# Mutating a minibinder against an IrrE N-terminal-like domain-containing protein

The target is an IrrE N-terminal-like domain-containing protein, or possibly one domain of it.

Target sequence: MGYYTTAEIVKIVNKLIDRCGTRDPYKVAKELGINVIYRNFDKQRGAYKVILKNRFVFLKNGMHPVVEQIVLWHEIGHDILHRQEAVAVGGFKEFNIFDMRENRMEYEANIFASQASLPDDTILEYIENGYDIQQIARAMCSDINLIALKVDTLIAQGYQLRKQEHQNDFLKYSKKI

Starting binder sequence: QRPPDNVLTLKEEVQFLGRKFREQHGADSAEARAILSGLASLADSLPDTFGSTPAQRAELDRLVAAIEDYVRRQ

All structures and outcomes described here are computed predictions, not laboratory measurements.

Design 1. The mutation is Lys20→Arg, in the binder's first helix, and the predicted hold on the target is neither tighter nor looser. Arginine rests against the target's Leu52 and Asn54 just as lysine does, so one long, positive side chain appears to substitute for the other. The starting sequence remains the working design.

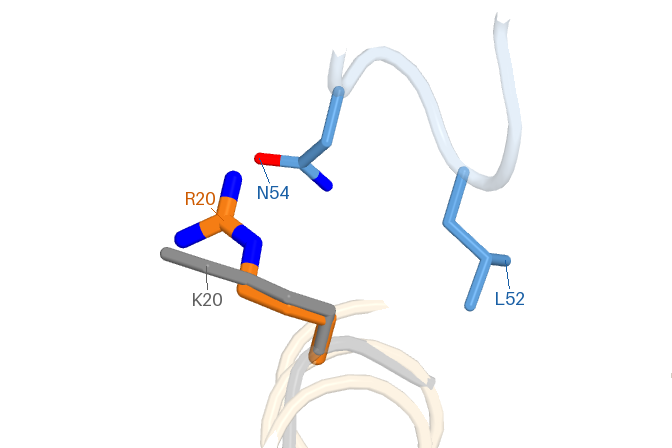
Lys20→Arg, with the old side chain in gray, the new one in orange and the target's Leu52 and Asn54 in blue. Throughout, dashed lines are the polar contacts of just the one model drawn; the text counts only contacts that most of the models share.

Design 2. Variant Lys20→Ala is predicted to be a poorer binder than the working design. Its placement on the target is uncertain, but alanine is probably too short to reach the target's Leu52 and Asn54 as lysine does. Lys20 stays.

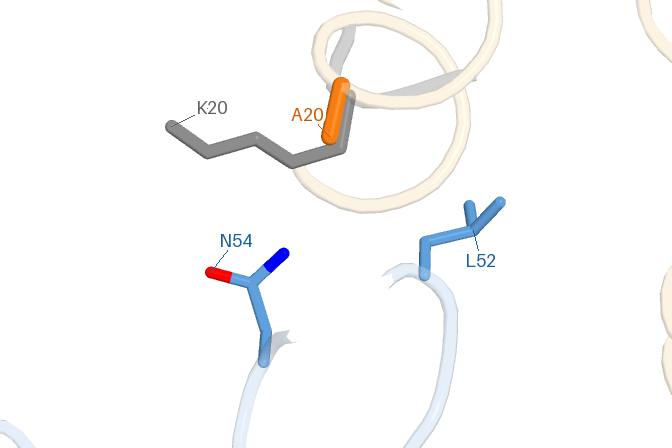
Lys20→Ala, laid onto the working design's pose, beside target residues Leu52 and Asn54.

Design 3. The Glu13→Tyr variant, altered in the first helix, is expected to bind less strongly than the working design. Glutamate lies against the target's Ile37 and forms a salt bridge with its Arg39. Tyrosine gives up that charge pairing, and without a reliable structure it is unclear why its ring fails to compensate. The mutation is dropped.

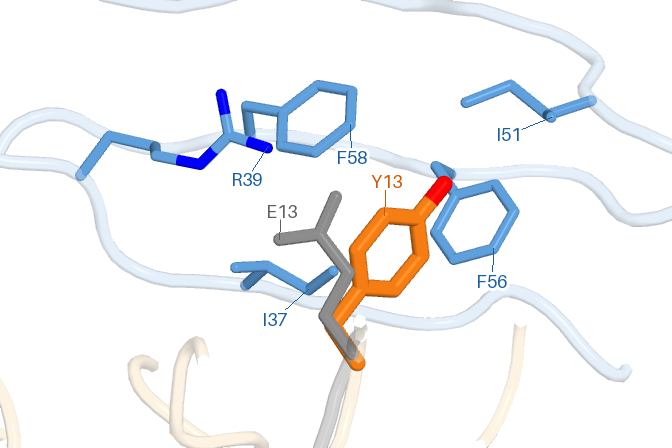
Glu13→Tyr, superimposed on the working design's pose, with target residues Ile37, Arg39, Ile51, Phe56 and Phe58.

Design 4. Under Gln24→Arg, also in the first helix, the computed affinity moves downward. Glutamine touches the target's Leu52 and hydrogen-bonds to its backbone. The longer, charged arginine may be unable to reproduce that geometry, although its own contacts are unresolved. Gln24 is retained.

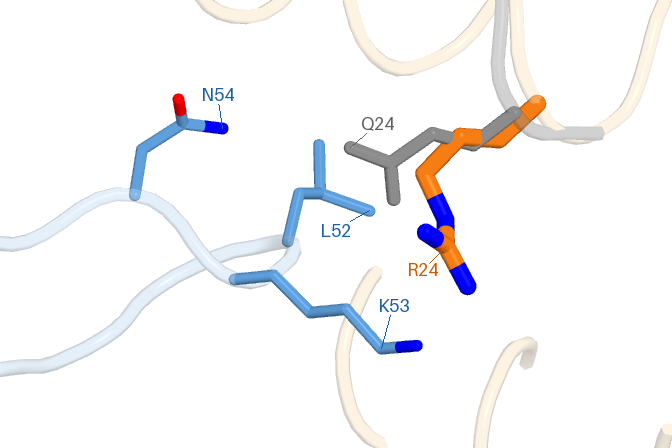
Gln24→Arg near target residues Leu52, Lys53 and Asn54.

Design 5. The Glu13→Asp variant is predicted to engage the target less strongly than the working design does, and is set aside. No dependable pose emerges. Aspartate keeps the negative charge but is one carbon shorter, so it plausibly falls short of glutamate's partners on the target, Ile37 and Arg39.

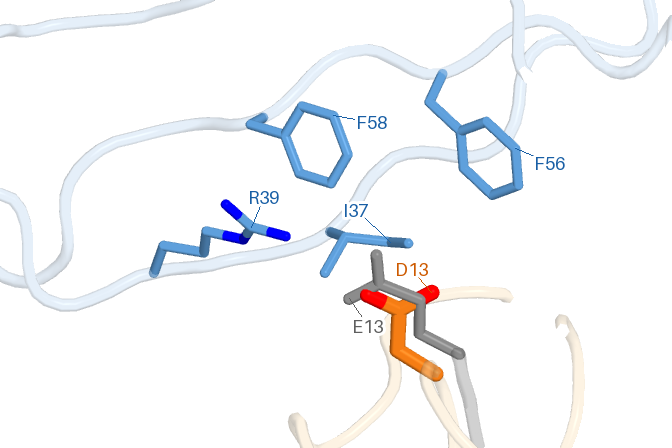
Glu13→Asp with target residues Ile37, Arg39, Phe56 and Phe58.

Design 6. With Ile67→Gly, in the binder's third helix, predicted binding goes down. Isoleucine makes a nonpolar contact with the target's Leu52, whereas glycine has no side chain and tends to destabilize helices. Either effect could account for the loss, since the variant cannot be placed with confidence. Ile67 stays.

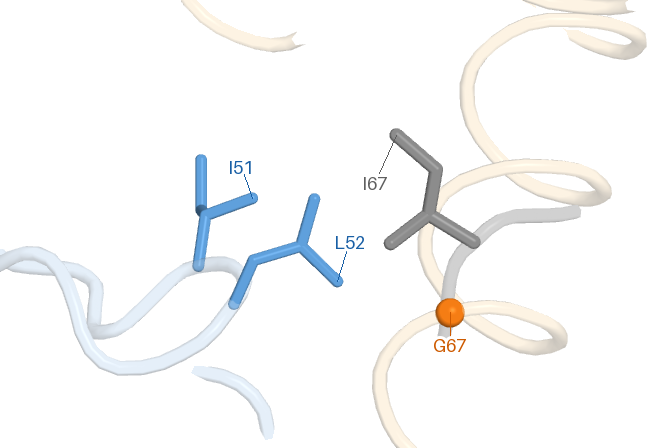
Ile67→Gly beside target residues Ile51 and Leu52.

Design 7. The mutation is Asp5→Asn, in the loop near the binder's amino terminus, and the modelled hold on the target is looser. Asp5 has no consistent partner on the target and the variant's pose is uncertain, so the contacts do not explain the result. Aspartate is kept.

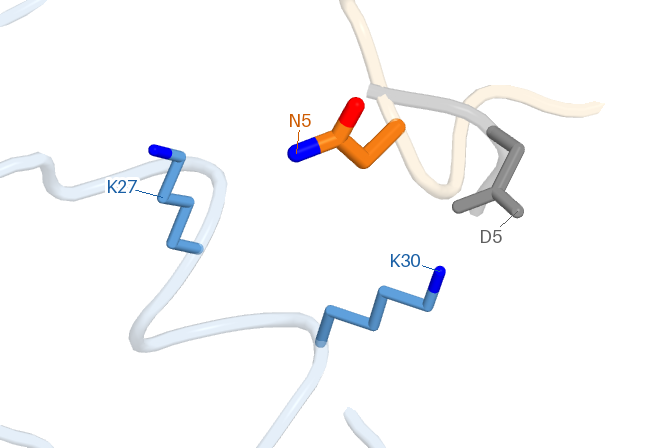
Asp5→Asn with target residues Lys27 and Lys30.

Design 8. Variant Phe16→Lys, in the first helix, behaves in the prediction as a compromised binder. The phenylalanine ring lies against the target's Asn54 and Phe56. Where lysine would settle is unclear, but a flexible, charged chain is probably a poor replacement for that flat packing surface. Phe16 remains.

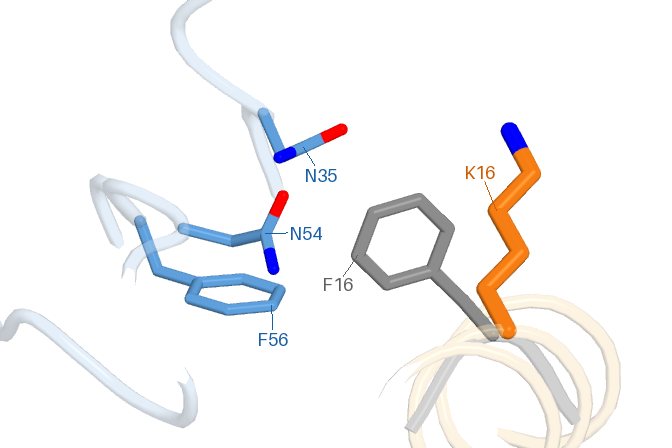
Phe16→Lys, laid onto the working design's pose, with target residues Asn35, Asn54 and Phe56.

Design 9. The Leu60→Trp variant, altered in the third helix, is computed to bind less strongly than the working design and is discarded. Leucine only grazes the target's Arg39. Tryptophan's double ring may be too bulky for this position, though there is no trustworthy structure to confirm crowding.

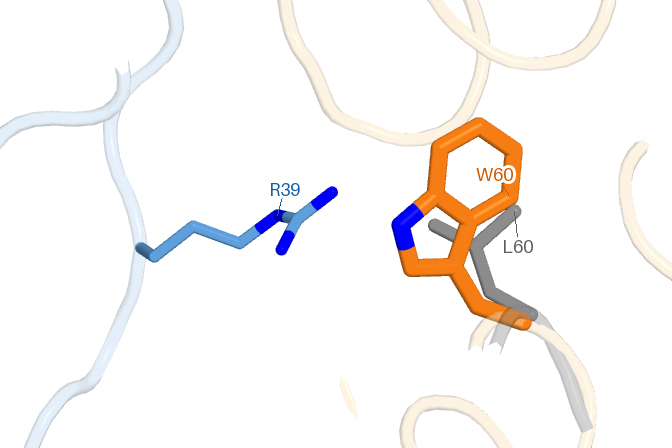
Leu60→Trp, superimposed on the working design's pose, beside the target's Arg39.

Design 10. Under Leu60→Phe, the predicted affinity hardly moves. Whether phenylalanine keeps leucine's glancing contact with the target's Arg39 is unknown, because this pose is also uncertain. A single ring seems easier to accommodate than tryptophan's two, but it brings no advantage, and Leu60 stays.

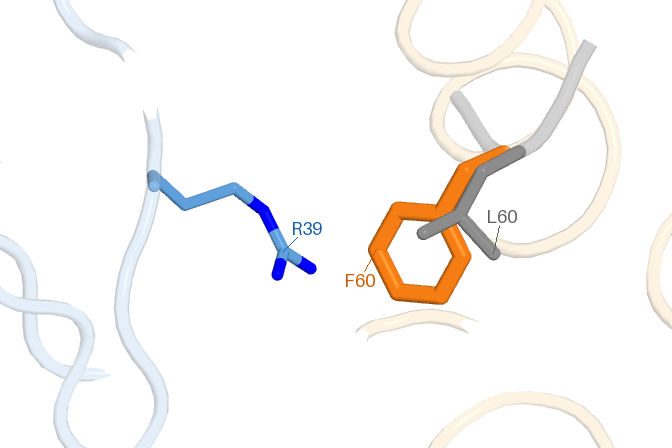
Leu60→Phe beside the target's Arg39.

Design 11. The Leu8→Val variant, altered in the amino-terminal loop, is expected to engage the target less strongly than the working design does. Leucine fits against Asn35 and Ile37 on a target strand, while its backbone hydrogen-bonds to that of Val36 between them. Valine's contacts cannot be assigned, but a shorter side chain that branches next to the backbone might reduce the packing or disturb the bond. Leu8 is retained.

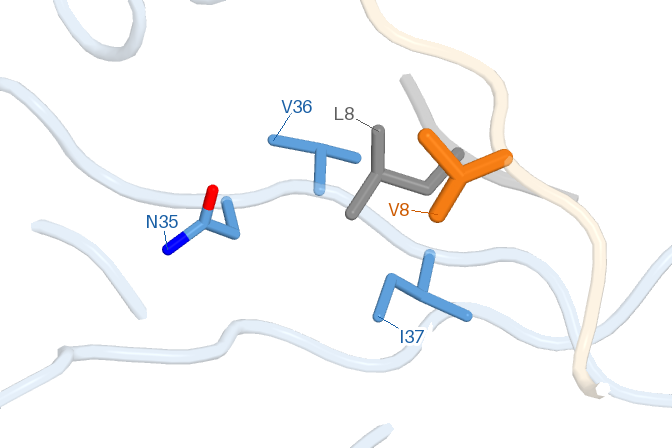
Leu8→Val with target residues Asn35, Val36 and Ile37.

Design 12. With Glu13→Phe, predicted binding goes up by a large margin. The salt bridge to the target's Arg39 disappears, but the ring keeps the contact with Ile37 and also reaches the target's Ile51, Phe56 and Phe58. Elsewhere, binder Ser52 gains a hydrogen bond to target Asn40, and binder Lys20 loses contact with target Asn54. Covering this hydrophobic patch appears to be worth more than the charge pair. Tyrosine, which differs only by a hydroxyl, may fare worse because that polar group is hard to bury here. The Glu13→Phe variant becomes the working design.

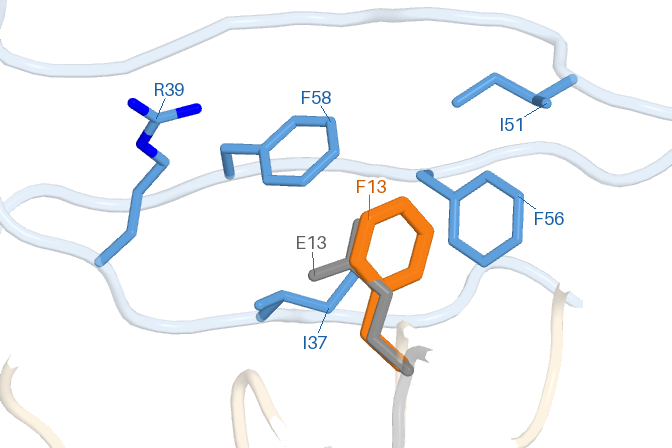
Glu13→Phe with target residues Ile37, Arg39, Ile51, Phe56 and Phe58.

Design 13. The mutation is Phe21→Asp, in the first helix, and the predicted hold on the target is far looser. Phenylalanine sits against the target's Leu52. The variant has no reliable pose, but a small, charged group in place of the ring would be expected to suit a leucine neighbour poorly. Phe21 stays.

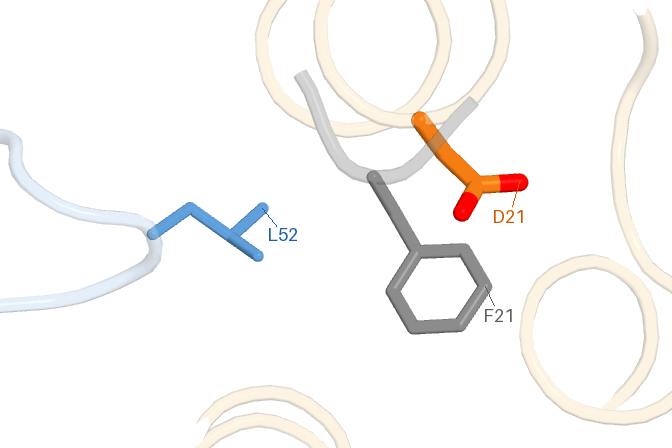
Phe21→Asp beside the target's Leu52.

Design 14. Variant Leu10→Phe, in the first helix, is predicted to be about equivalent to the working design. Leucine merely brushes the target's Ile37, Tyr38 and Arg39, while phenylalanine makes fuller contact with Ile37 and Arg39. However, the hydrogen bond from binder Ser52 to target Asn40 is lost, and the two effects may cancel. The mutation is not carried forward.

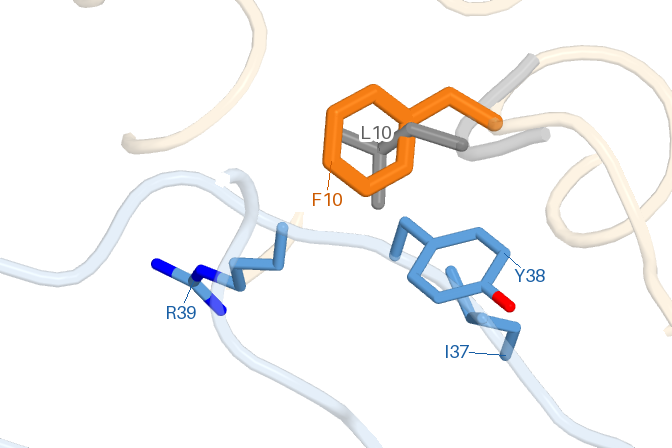
Leu10→Phe with target residues Ile37, Tyr38 and Arg39.

Design 15. The Lys20→Gln variant is computed to bind about as strongly as the working design. Glutamine keeps lysine's contact with target Leu52 and adds packing and a hydrogen bond with target Asn54. Binder Leu10 also settles against target Ile37, but binder Ser52 loses its bond to target Asn40. Together with the arginine and alanine variants, this suggests that length matters more than charge at position 20. Lysine is kept.

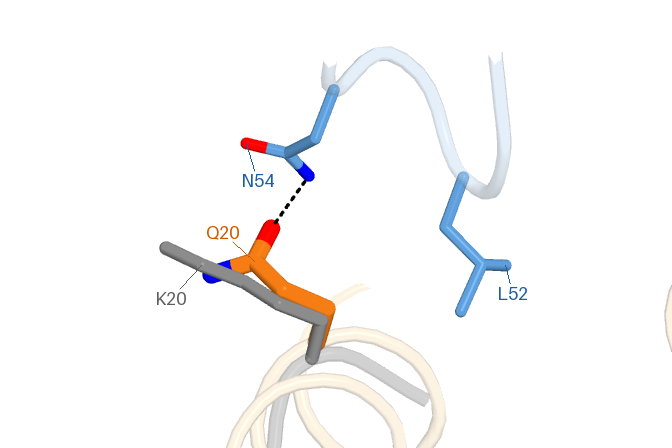
Lys20→Gln beside target residues Leu52 and Asn54.

Design 16. Under Arg57→Asp, in the third helix, the predicted affinity moves upward. Arginine touches the target's Asn40 but holds a positive charge close to the target's Arg39. Aspartate makes only marginal contact with either, and binder Leu60 now rests against Arg39. The gain probably comes from relieving charge repulsion, perhaps helped by that closer packing. Arg57→Asp joins Glu13→Phe in the working design.

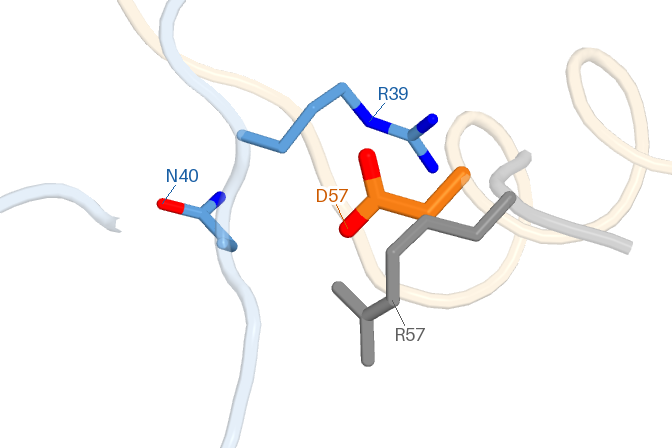
Arg57→Asp with target residues Arg39 and Asn40.

Design 17. The Val7→Ile variant, altered in the amino-terminal loop, is predicted to engage the target about as strongly as the working design does. Both side chains lie against the target's Tyr26 and Tyr38, and isoleucine also reaches its Val36. The extra carbon seems to add little, and Val7 stays.

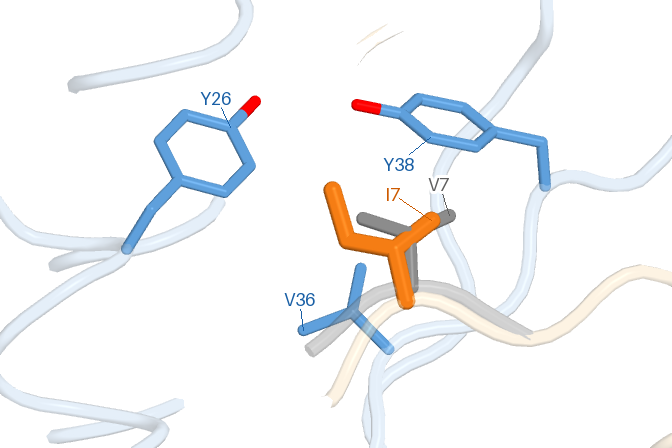
Val7→Ile with target residues Tyr26, Val36 and Tyr38.

The best design overall is design 16, which carries Glu13→Phe and Arg57→Asp. It is predicted to bind far better than the starting sequence, and its interface is modelled with confidence.

Final binder sequence: QRPPDNVLTLKEFVQFLGRKFREQHGADSAEARAILSGLASLADSLPDTFGSTPAQDAELDRLVAAIEDYVRRQ

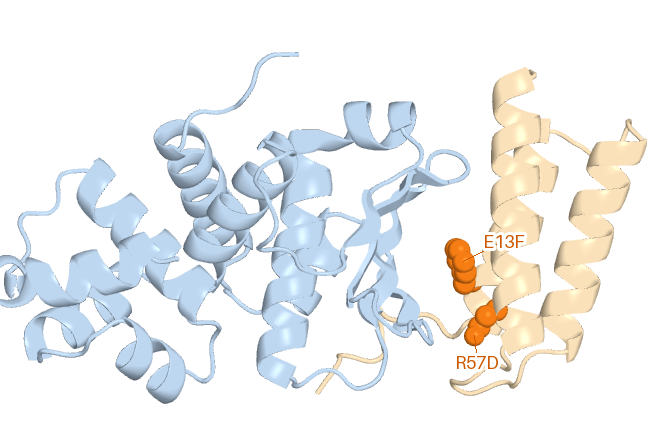
The final complex, with the target in pale blue, the binder in pale orange and the mutated side chains, Phe13 and Asp57, as orange spheres.

Against this target, the predictions favor nonpolar side chains over the exposed strands. Binder position 13 does best with phenylalanine, which in the final complex covers the target's Ile37, Phe56 and Phe58. Binder Phe16 and Leu17 extend that surface, meeting target Phe56 and Ile51 respectively. Around the target's Leu52, the favored binder residues are the hydrophobic Phe21 and Ile67, a long side chain at position 20, and Gln24 with its hydrogen bond to the target backbone. In the amino-terminal loop, position 7 accepts valine or isoleucine, while position 8, whose backbone pairs with target Val36, prefers leucine to valine.

The predictions also favor acidic residues facing the target's positive charges. Binder Asp57 lies near target Arg39, and binder Asp61 and Glu68 form salt bridges with target Arg39 and Lys49 respectively, although neither bridge is tested by mutation. They disfavor arginine at binder positions 24 and 57, charged replacements for Phe16 and Phe21, tyrosine or an acid at 13, tryptophan at 60, asparagine at 5, and cutting back the side chains at 20 and 67.